# Designing a minibinder for a fatty-acid binding fold

How do you hold on to a protein that keeps its greasy side chains in a pocket and surrounds them with charge? That was the problem posed by our target, a lipocalin/cytosolic fatty-acid binding domain-containing protein from the sea star order Valvatida. A binder had to accommodate aromatic and aliphatic residues inside, and a lysine-rich sheet outside. Every complex here was modelled, and every binding outcome was a prediction drawn from those models, not a measurement.

The target sequence was: MSGKGGFNVSGKWELESTKNYPEWLEDMGIPEAERQKSLANTPSLEIVHEGDTFDYVSRKGEVMKKVTKKIGEEYLDTAHGLSETRVPRWEGDKLVISAANNPPGRWTTTCELDCNRLLLTYTSHHDGKDGVTAKRWFARVGEPDSDFVLQQKTEQN

The starting binder, 65 residues long, was: QKPIIVTDEDLQSFVNPQHMKEFIEKERKKREKAGGKNVKKFTDKLLKNLLDFGYEYMFFFFLFQ

Predicted structure:
Amino acid sequence: MSGKGGFNVSGKWELESTKNYPEWLEDMGIPEAERQKSLANTPSLEIVHEGDTFDYVSRKGEVMKKVTKKIGEEYLDTAHGLSETRVPRWEGDKLVISAANNPPGRWTTTCELDCNRLLLTYTSHHDGKDGVTAKRWFARVGEPDSDFVLQQKTEQN
Amino acid sequence: QKPIIVTDEDLQSFVNPQHMKEFIEKERKKREKAGGKNVKKFTDKLLKNLLDFGYEYMFFFFLFQ
């Protein structure tokens, strides 16, 4: 059950369309080789969303990567070779991820549902001013694997 | 058939190659204790997958963020 009326991003999602994503990558200073990799191969998203907890799941053979984000919990974000402490927060019906201290930081990510699509919005920041805003829309292609949902126990405690 | 779970904390620790080696050794021992076969092939594939996840974590992990 999501914490916001009807907002539940659980699912398997595949990239459907984008706006300004190559421009955003360039504005963030991502090297051309890495930009081309990102543009050529965008992995599917598998998300398990329970209340204020989001698990991003990816598999390679017997190995499952499970990255957990929680509302209000700071984390070190190393995406795109950058390093910034960020925190996810609710802003209305949107999930907003931005700098934990001295906002707005290097970039802001917003996650929302838009007509049954998962919409991710990325805005770069330079000296506190907005730079490039990109959008990516993902279509729901299935439900999360129930085996991963059943493995929510903290067997590692 | 439980999957081997790798968290973002694990991935962050793997900047030190010794931590990755320790993780692999721990999983190798679990597979041997459970009677698993082809232990060398298992550890080679695990290493490759951890390196791939580490690269993705550092540069492409996301995108959702």
């Amino acid at each position: 059950m999501s914490g916001k009326g009807g907002f539940n991003v659980s699912g398997k999602w595949e990239l459907e369309s984008t706006k300004n994503y190559p421009e955003w990558l360039e504005d963030m200073g991502i090297p051309e080789a890495e930009r081309q990799k990102s543009l050529a191969n965008t992995p599917s998203l598998e998300i398990v969303h329970e209340g204020d907890t989001f698990d991003y799941v990816s598999r390679k053979g017997e190995v499952m990567k499970k990255v957990t984000k929680k509302i209000g919990e700071e984390y070190l974000d190393t995406a795109h070779g950058l390093s910034e402490t960020r925190v996810p927060r609710w802003e209305g019906d949107k999930l907003v991820i931005s700098a934990a201290n001295n906002p707005p930081g290097r970039w802001t990510t917003t996650c929302e549902l838009d007509c049954n699509r998962l919409l991710l919005t990325y805005t770069s920041h330079h000296d506190g001013k907005d730079g490039v805003t990109a959008k990516r829309w993902f279509a729901r292609v299935g439900e999360p694997d129930s085996d991963f949902v059943l493995q929510q126990k903290t067997e590692q405690n | 058939q439980k999957p081997i779970i790798v968290t973002d904390e694990d991935l962050q620790s793997f900047v030190n190659p010794q931590h990755m080696k320790e993780f692999i050794e721990k999983e190798r021992k679990k597979r041997e204790k459970a009677g698993g076969k082809n232990v060398k092939k298992f550890t080679d594939k695990l290493l490759k997958n951890l390196l791939d996840f580490g690269y993705e974590y550092m540069f492409f992990f996301f995108l959702f963020q």

The binder had a short strand, three helices and a phenylalanine-rich tail. In each round, a script edited the best design so far, which I will call the reference.

## The binder's strand and first helix

Round 1 changed Leu11 to Ala in the first helix, where the leucine lay against target Lys65. Predicted affinity fell sharply. The model could no longer place the binder reliably, perhaps because a methyl group was too short to cover the lysine's hydrocarbon stem.

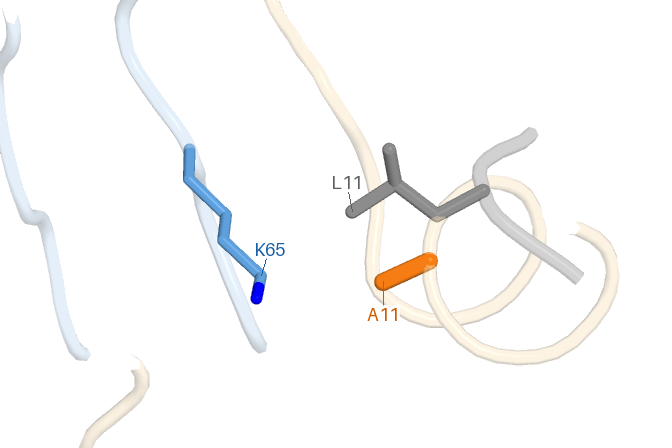
Leu11 to Ala beside target Lys65, with the old side chain gray, the new one orange and target residues blue. Each close-up shows one of several predicted models, with close polar atoms joined by dashes; the text follows the consensus of the predictions, so the two can differ.

Round 2 combined Asp8 to Glu, Arg31 to Trp and Glu56 to Asp. All three original residues formed salt bridges to the target: Asp8 with Lys69, Arg31 with Glu62, and Glu56 with Lys60 and Lys65. The variant ranked lower, and its placement was uncertain. Removing one charge and changing the reach of two others could have disturbed any of those pairs.

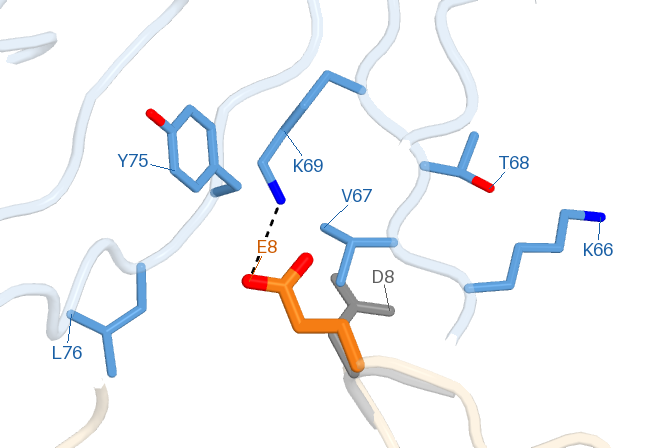
Asp8 to Glu near target Val67, Lys69 and Tyr75.

In round 3 came Ile5 to Arg, Val6 to Ile and Asp8 to Arg. Ile5 rested on target Met64, Val6 touched target Val63 and paired its backbone with Met64 and Lys66, and Asp8 faced target Lys69. The calculation strongly disfavored the combination and found no dependable pose. Repulsion between Arg8 and that lysine was a plausible cause, though untested alone.

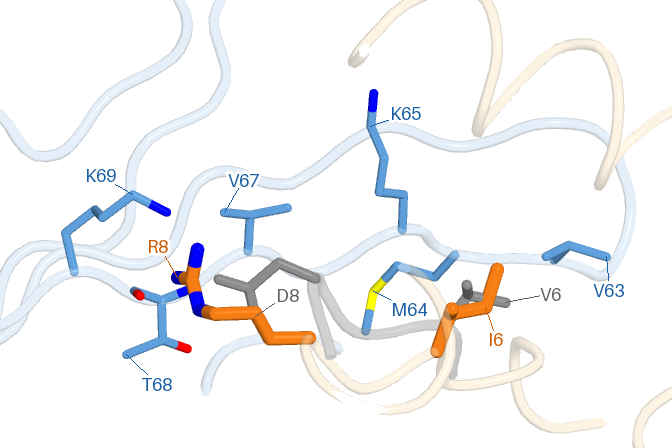
Asp8 to Arg and Val6 to Ile, overlaid on the earlier pose near target Val63, Lys65 and Lys69.

Round 4 made Lys2 to Gln, Ile5 to Leu and Tyr57 to Lys. Besides Ile5's contact with target Met64, Lys2 grazed target Gln151, and Tyr57 brushed target Leu76 and Thr78. This design scored below the reference, without a settled binding mode. The modest contacts at stake offered no clear explanation.

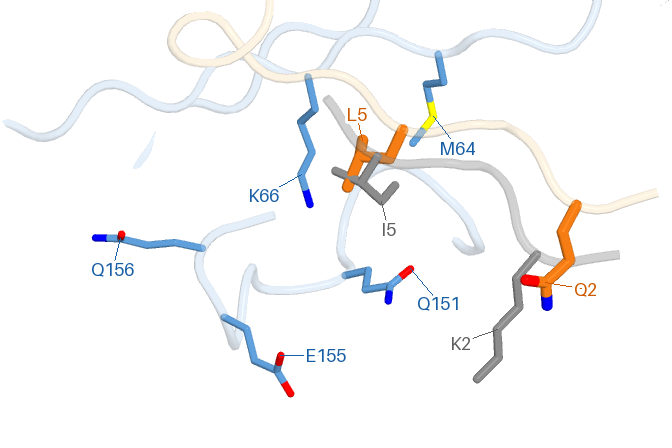
Ile5 to Leu and Lys2 to Gln near target Met64, Lys66 and Gln151.

Round 5 tried Val6 to Leu alone, within the strand pairing and next to target Val63. The result was a predicted loss, with the binder's position left in doubt. Valine branches at its beta carbon, which suits an extended backbone, so leucine may have supported the strand less well.

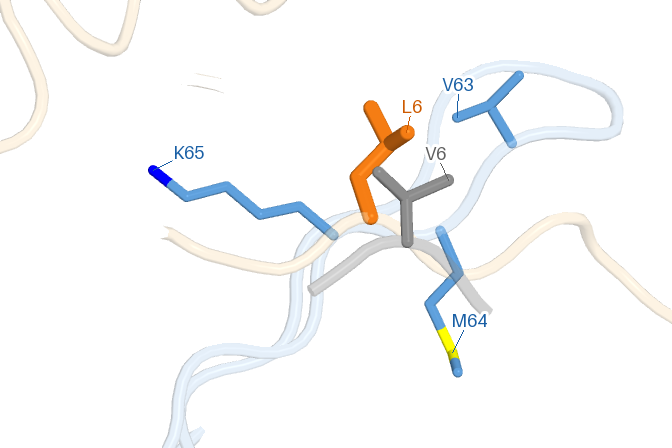
Val6 to Leu beside target Val63, Met64 and Lys65.

## The charged rim

Round 6 changed Arg31 to Tyr in the second helix, where the arginine paired with target Glu62. Predicted affinity fell, and no trustworthy complex emerged. Tyrosine could not supply the positive charge, which may have helped to orient this version of the binder.

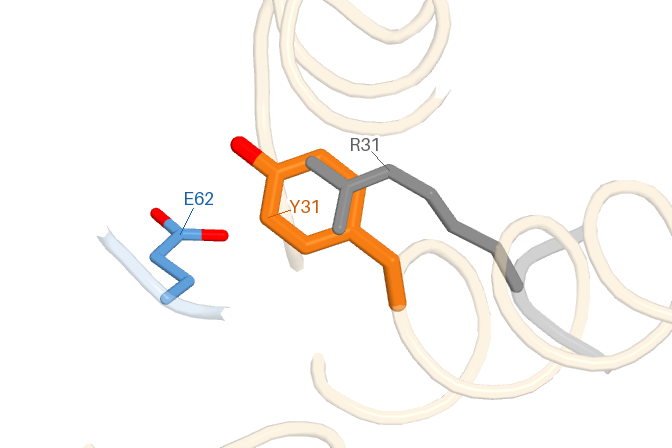
Arg31 to Tyr opposite target Glu62.

Round 7 brought together Leu11 to Tyr, Arg31 to Ala and Phe60 to Met. The original residues met target Lys65, Glu62, and the helical Lys37 and Ser38, respectively. The design ranked far lower and could not be docked with confidence. With three separate patches altered, the cause could not be assigned.

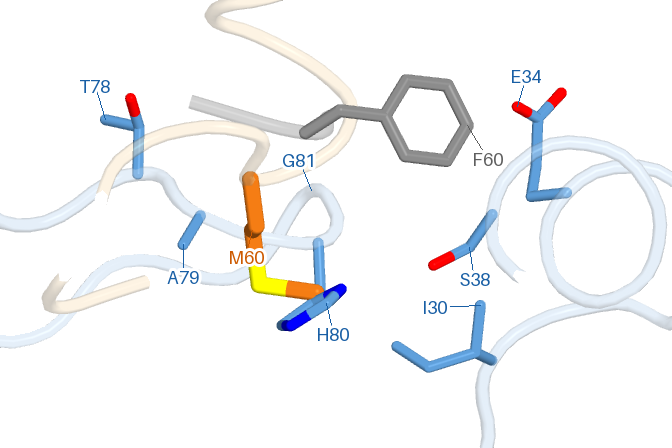
Phe60 to Met, overlaid on the earlier pose near target Glu34, Ser38 and His80.

Round 8 took Asp8 to Glu by itself. The aspartate had touched target Val67 while bridging to Lys69. Predicted affinity rose substantially, and this became the reference. Glu8 kept both contacts, and binder Phe61 gained one with target Ala79. The extra methylene may have let the acid meet the lysine more comfortably. In hindsight, the loss in round 2 probably came from the accompanying edits.

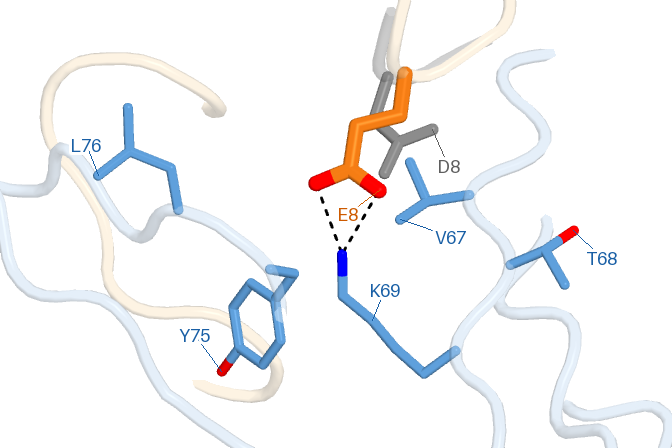
Asp8 to Glu beside target Val67 and Lys69.

## The third helix and the tail

Round 9 changed Phe59 to Ser at the end of the third helix. Phe59 leaned on target His80 and hydrogen-bonded to it through the backbone. The calculation disfavored the edit. Serine only skimmed target Ala79 and His80, suggesting that this position needed a larger surface.

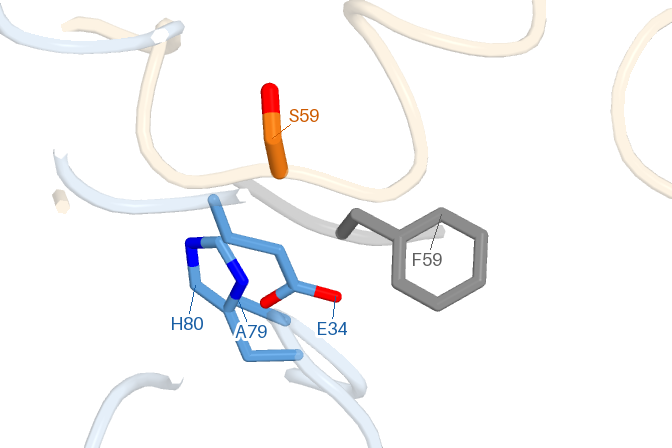
Phe59 to Ser near target Glu34, Ala79 and His80.

Round 10 combined Phe59 to Tyr, at that same His80 contact, with Gln18 to Lys and His19 to Lys, second-helix positions without a lasting target contact. A predicted gain made this the reference, with all three edits retained. Tyr59 now lay against target Glu34, while the lysines stayed off the interface. Binder Gln12 gained a hydrogen bond to the backbone of target Leu76, and the tail lost contacts with target Ala79 and Leu120. A ring with a polar tip might suit this rim, but the lysines could also have contributed.

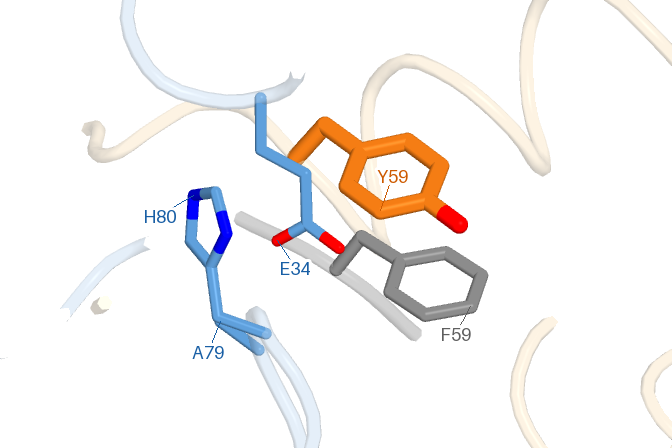
Phe59 to Tyr near target Glu34, Ala79 and His80.

Round 11 changed Glu56 to Ile, replacing the acid that bridged target Lys60 and Lys65. It scored far below the reference, with no reliable pose. Isoleucine presumably left those lysines without a counter-charge.

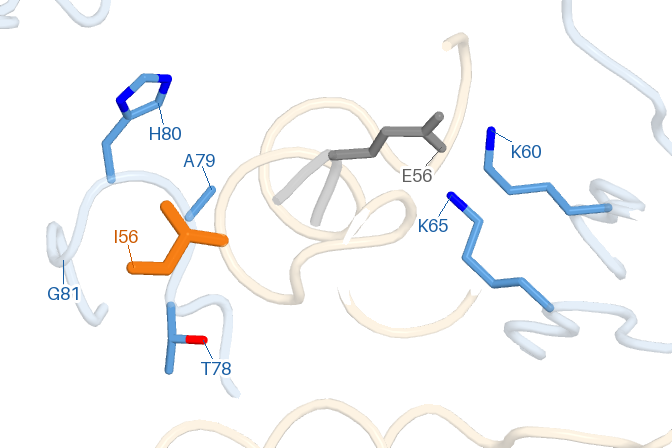
Glu56 to Ile, overlaid on the earlier pose near target Lys60 and Lys65.

In round 12 the edits were Val6 to Tyr, Asp52 to Tyr and Tyr55 to Gln. Val6 sat in the paired strand, Asp52 against target Lys60, and Tyr55 against target Lys37. Predicted affinity dropped steeply, and the binder's placement became unclear. A bulky ring in the strand and one less acid near the lysines were both possible causes.

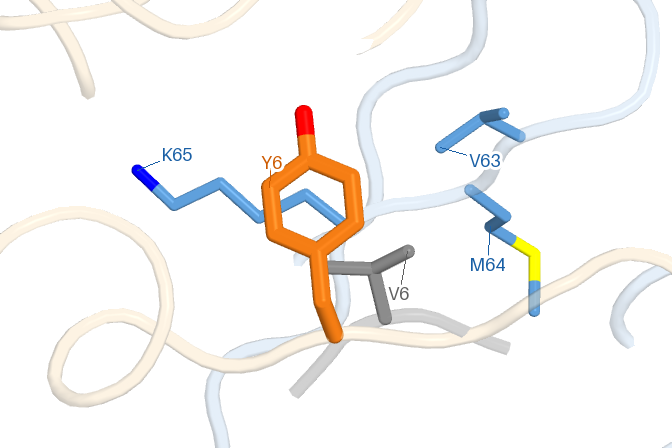
Val6 to Tyr beside target Val63, Met64 and Lys65.

Round 13 made Gln12 to Glu, Asn49 to Asp and Phe64 to Asp. The two amides hydrogen-bonded to the target backbone at Leu76 and Lys60, respectively, while Phe64 nestled among target Phe54, Tyr75, Pro88, Leu95 and Ile97. The variant ranked lower. Both amide hydrogen bonds disappeared, the pose shifted, and Asp64 instead met target Tyr122 and Arg136. Those polar partners apparently did not make up for the lost packing and hydrogen bonds.

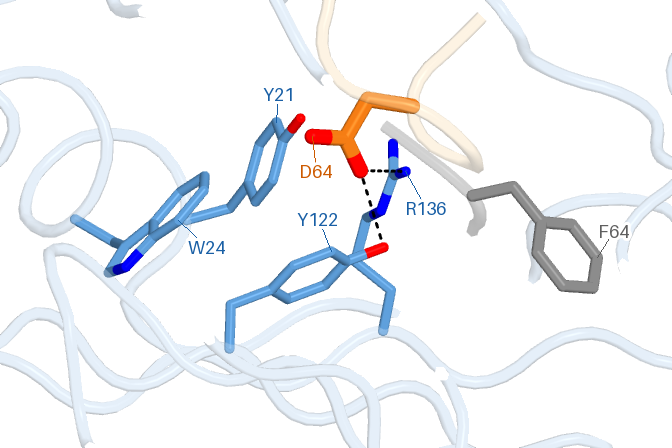
Phe64 to Asp near target Tyr122 and Arg136, with the old binder overlaid on the new pose.

## The second helix

Round 14 changed Lys21 to Leu, at a position with no persistent target contact. Predicted affinity was essentially unchanged, and the reference stayed. Leu21 also remained off the interface, which probably explained the indifference, although binder Phe60 picked up target Pro43.

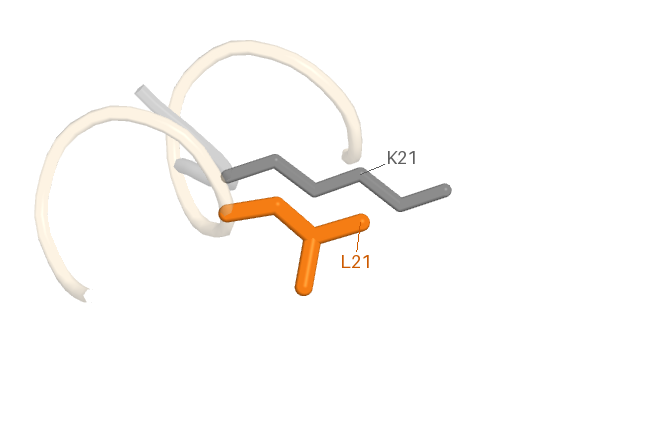
Lys21 to Leu, with no target residue near enough to draw.

## The target's hairpin and pocket

Round 15 combined Phe53 to Arg, Met58 to Tyr and Phe61 to Tyr. Phe53 covered the target hairpin at Ser58, Arg59, Lys60, Val63 and Lys65. Met58 paired its backbone with target His80, and Phe61 sat among target residues including Trp24, Leu25, Ile30 and Trp107. A large predicted loss followed. The binder shifted: Arg53 held no steady contact, both new tyrosines lay by target Lys60, and Glu8 lost its salt bridge. An arginine facing a basic patch, or a hydroxyl entering a greasy pocket, could have driven the rearrangement.

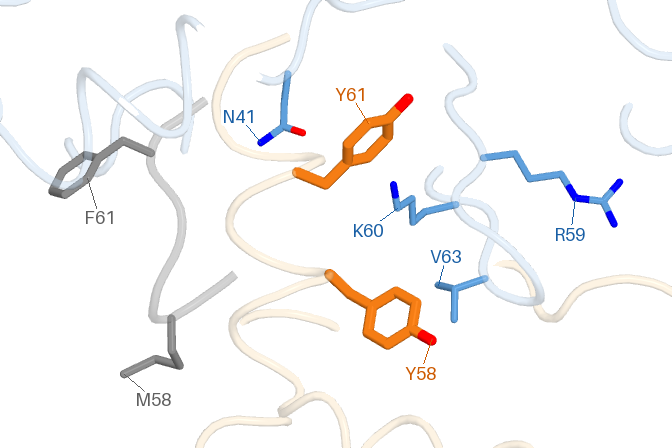
Phe61 to Tyr and Met58 to Tyr near target Asn41, Lys60 and Val63, with the old binder overlaid on the new pose.

Round 16 tried Asn49 to Glu, Leu50 to Pro and Phe53 to Trp. Asn49 bonded to the backbone of target Lys60, Leu50 lightly touched target Val63, and Phe53 covered the hairpin. The calculation heavily disfavored this set and settled on no pose. Proline may have broken the helix, or tryptophan may have crowded the hairpin.

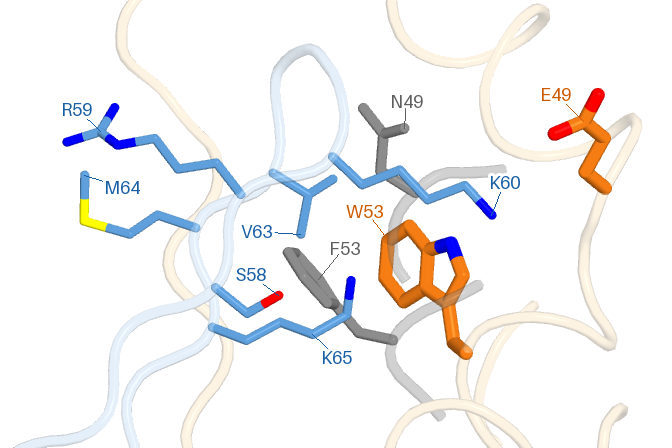
Phe53 to Trp and Asn49 to Glu near target Ser58, Lys60 and Val63.

Round 17 made Val6 to Ile, Phe53 to Leu and Gly54 to Phe. Val6 and Phe53 both touched target Val63, whereas Gly54 had no regular partner. The design ranked higher and became the reference, carrying all three edits. Ile6 preserved the strand pairing and also reached target Lys65, Leu53 kept most of the hairpin contacts, and Phe54 stayed off the target. Binder Glu56 traded its bridge to target Lys60 for a hydrogen bond to Ser58, and binder Tyr57 met target Val67. The Gln12 hydrogen bond and Arg31 salt bridge vanished, so neither seemed essential here. Closer aliphatic packing or a firmer helix without glycine might explain the gain.

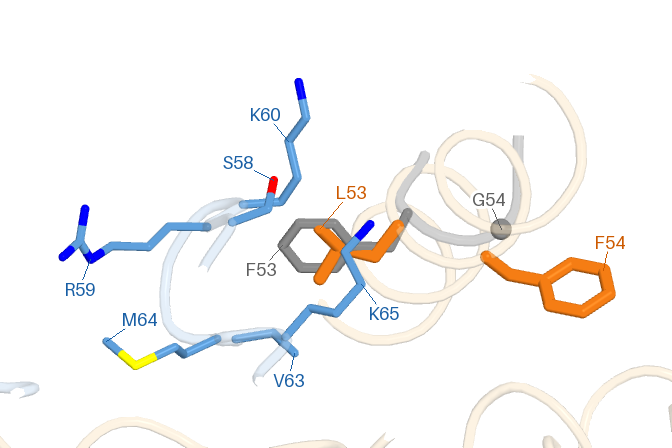
Phe53 to Leu and Gly54 to Phe near target Ser58, Lys60, Val63 and Lys65.

Round 18 changed Ile4 to Val, Ile6 to Val and Phe64 to Leu. Both isoleucines belonged to the paired strand, touching target Glu62 and the Val63 and Lys65 patch, respectively, while Phe64 filled its pocket. Predicted affinity fell. The backbone bonds survived and Val4 touched target Val63, but Val6 lost its packing, and Leu64 no longer reached target Pro88, Leu95 or Ile97. Together, the smaller side chains probably buried too little surface.

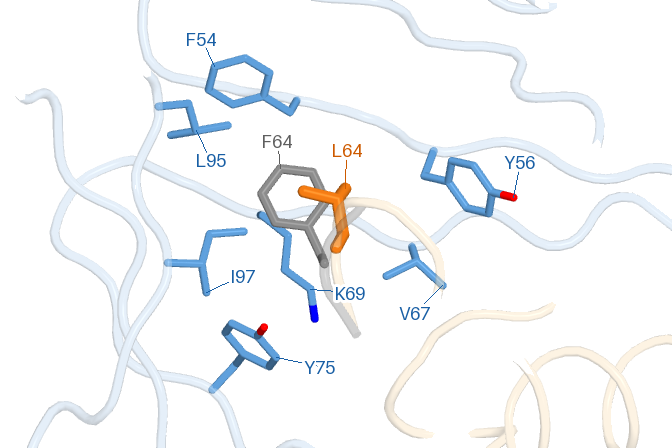
Phe64 to Leu near target Phe54, Tyr75, Leu95 and Ile97.

## What this target wants

The best design overall came from round 17. It ranked far above the start and had a confidently modelled interface.

Its sequence was: QKPIIITEEDLQSFVNPKKMKEFIEKERKKREKAGGKNVKKFTDKLLKNLLDLFYEYMYFFFLFQ

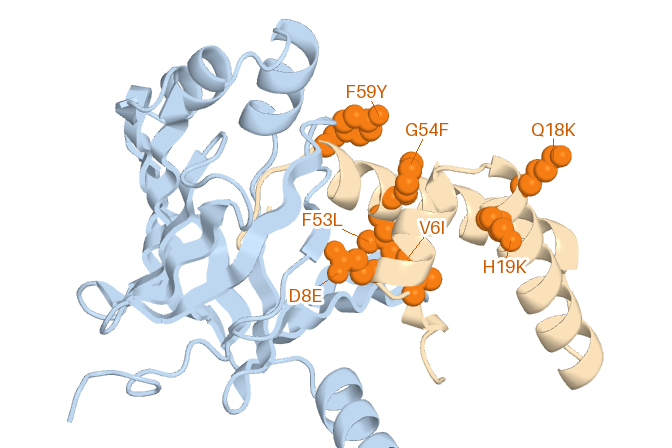
The final complex, with the target pale blue, the binder pale orange and side chains that differ from the start as orange spheres.

The predictions favored a binder strand paired with target Glu62, Met64 and Lys66, with a beta-branched residue at binder position 6. Around the target's lysines, they favored Glu8 facing Lys69, and Leu11 and Glu56 facing Lys65. These were the best-supported preferences, since each position was edited alone.

Farther along the binder, the predictions favored a hydrophobic residue at 53, an aromatic ring at 59, and phenylalanines at 61 and 64 in the target's greasy interior. Except at 59, that evidence came from combined edits and was less certain.

The calculation disfavored shortening Leu11 or the ring at 59, placing leucine at 6, and removing the acid at 56. Replacing Arg31 also cost predicted affinity early on, although its salt bridge was later dispensable. More tentatively, the predictions argued against positive charge facing the lysines, proline in the third helix, and smaller or more polar residues in place of the buried phenylalanines.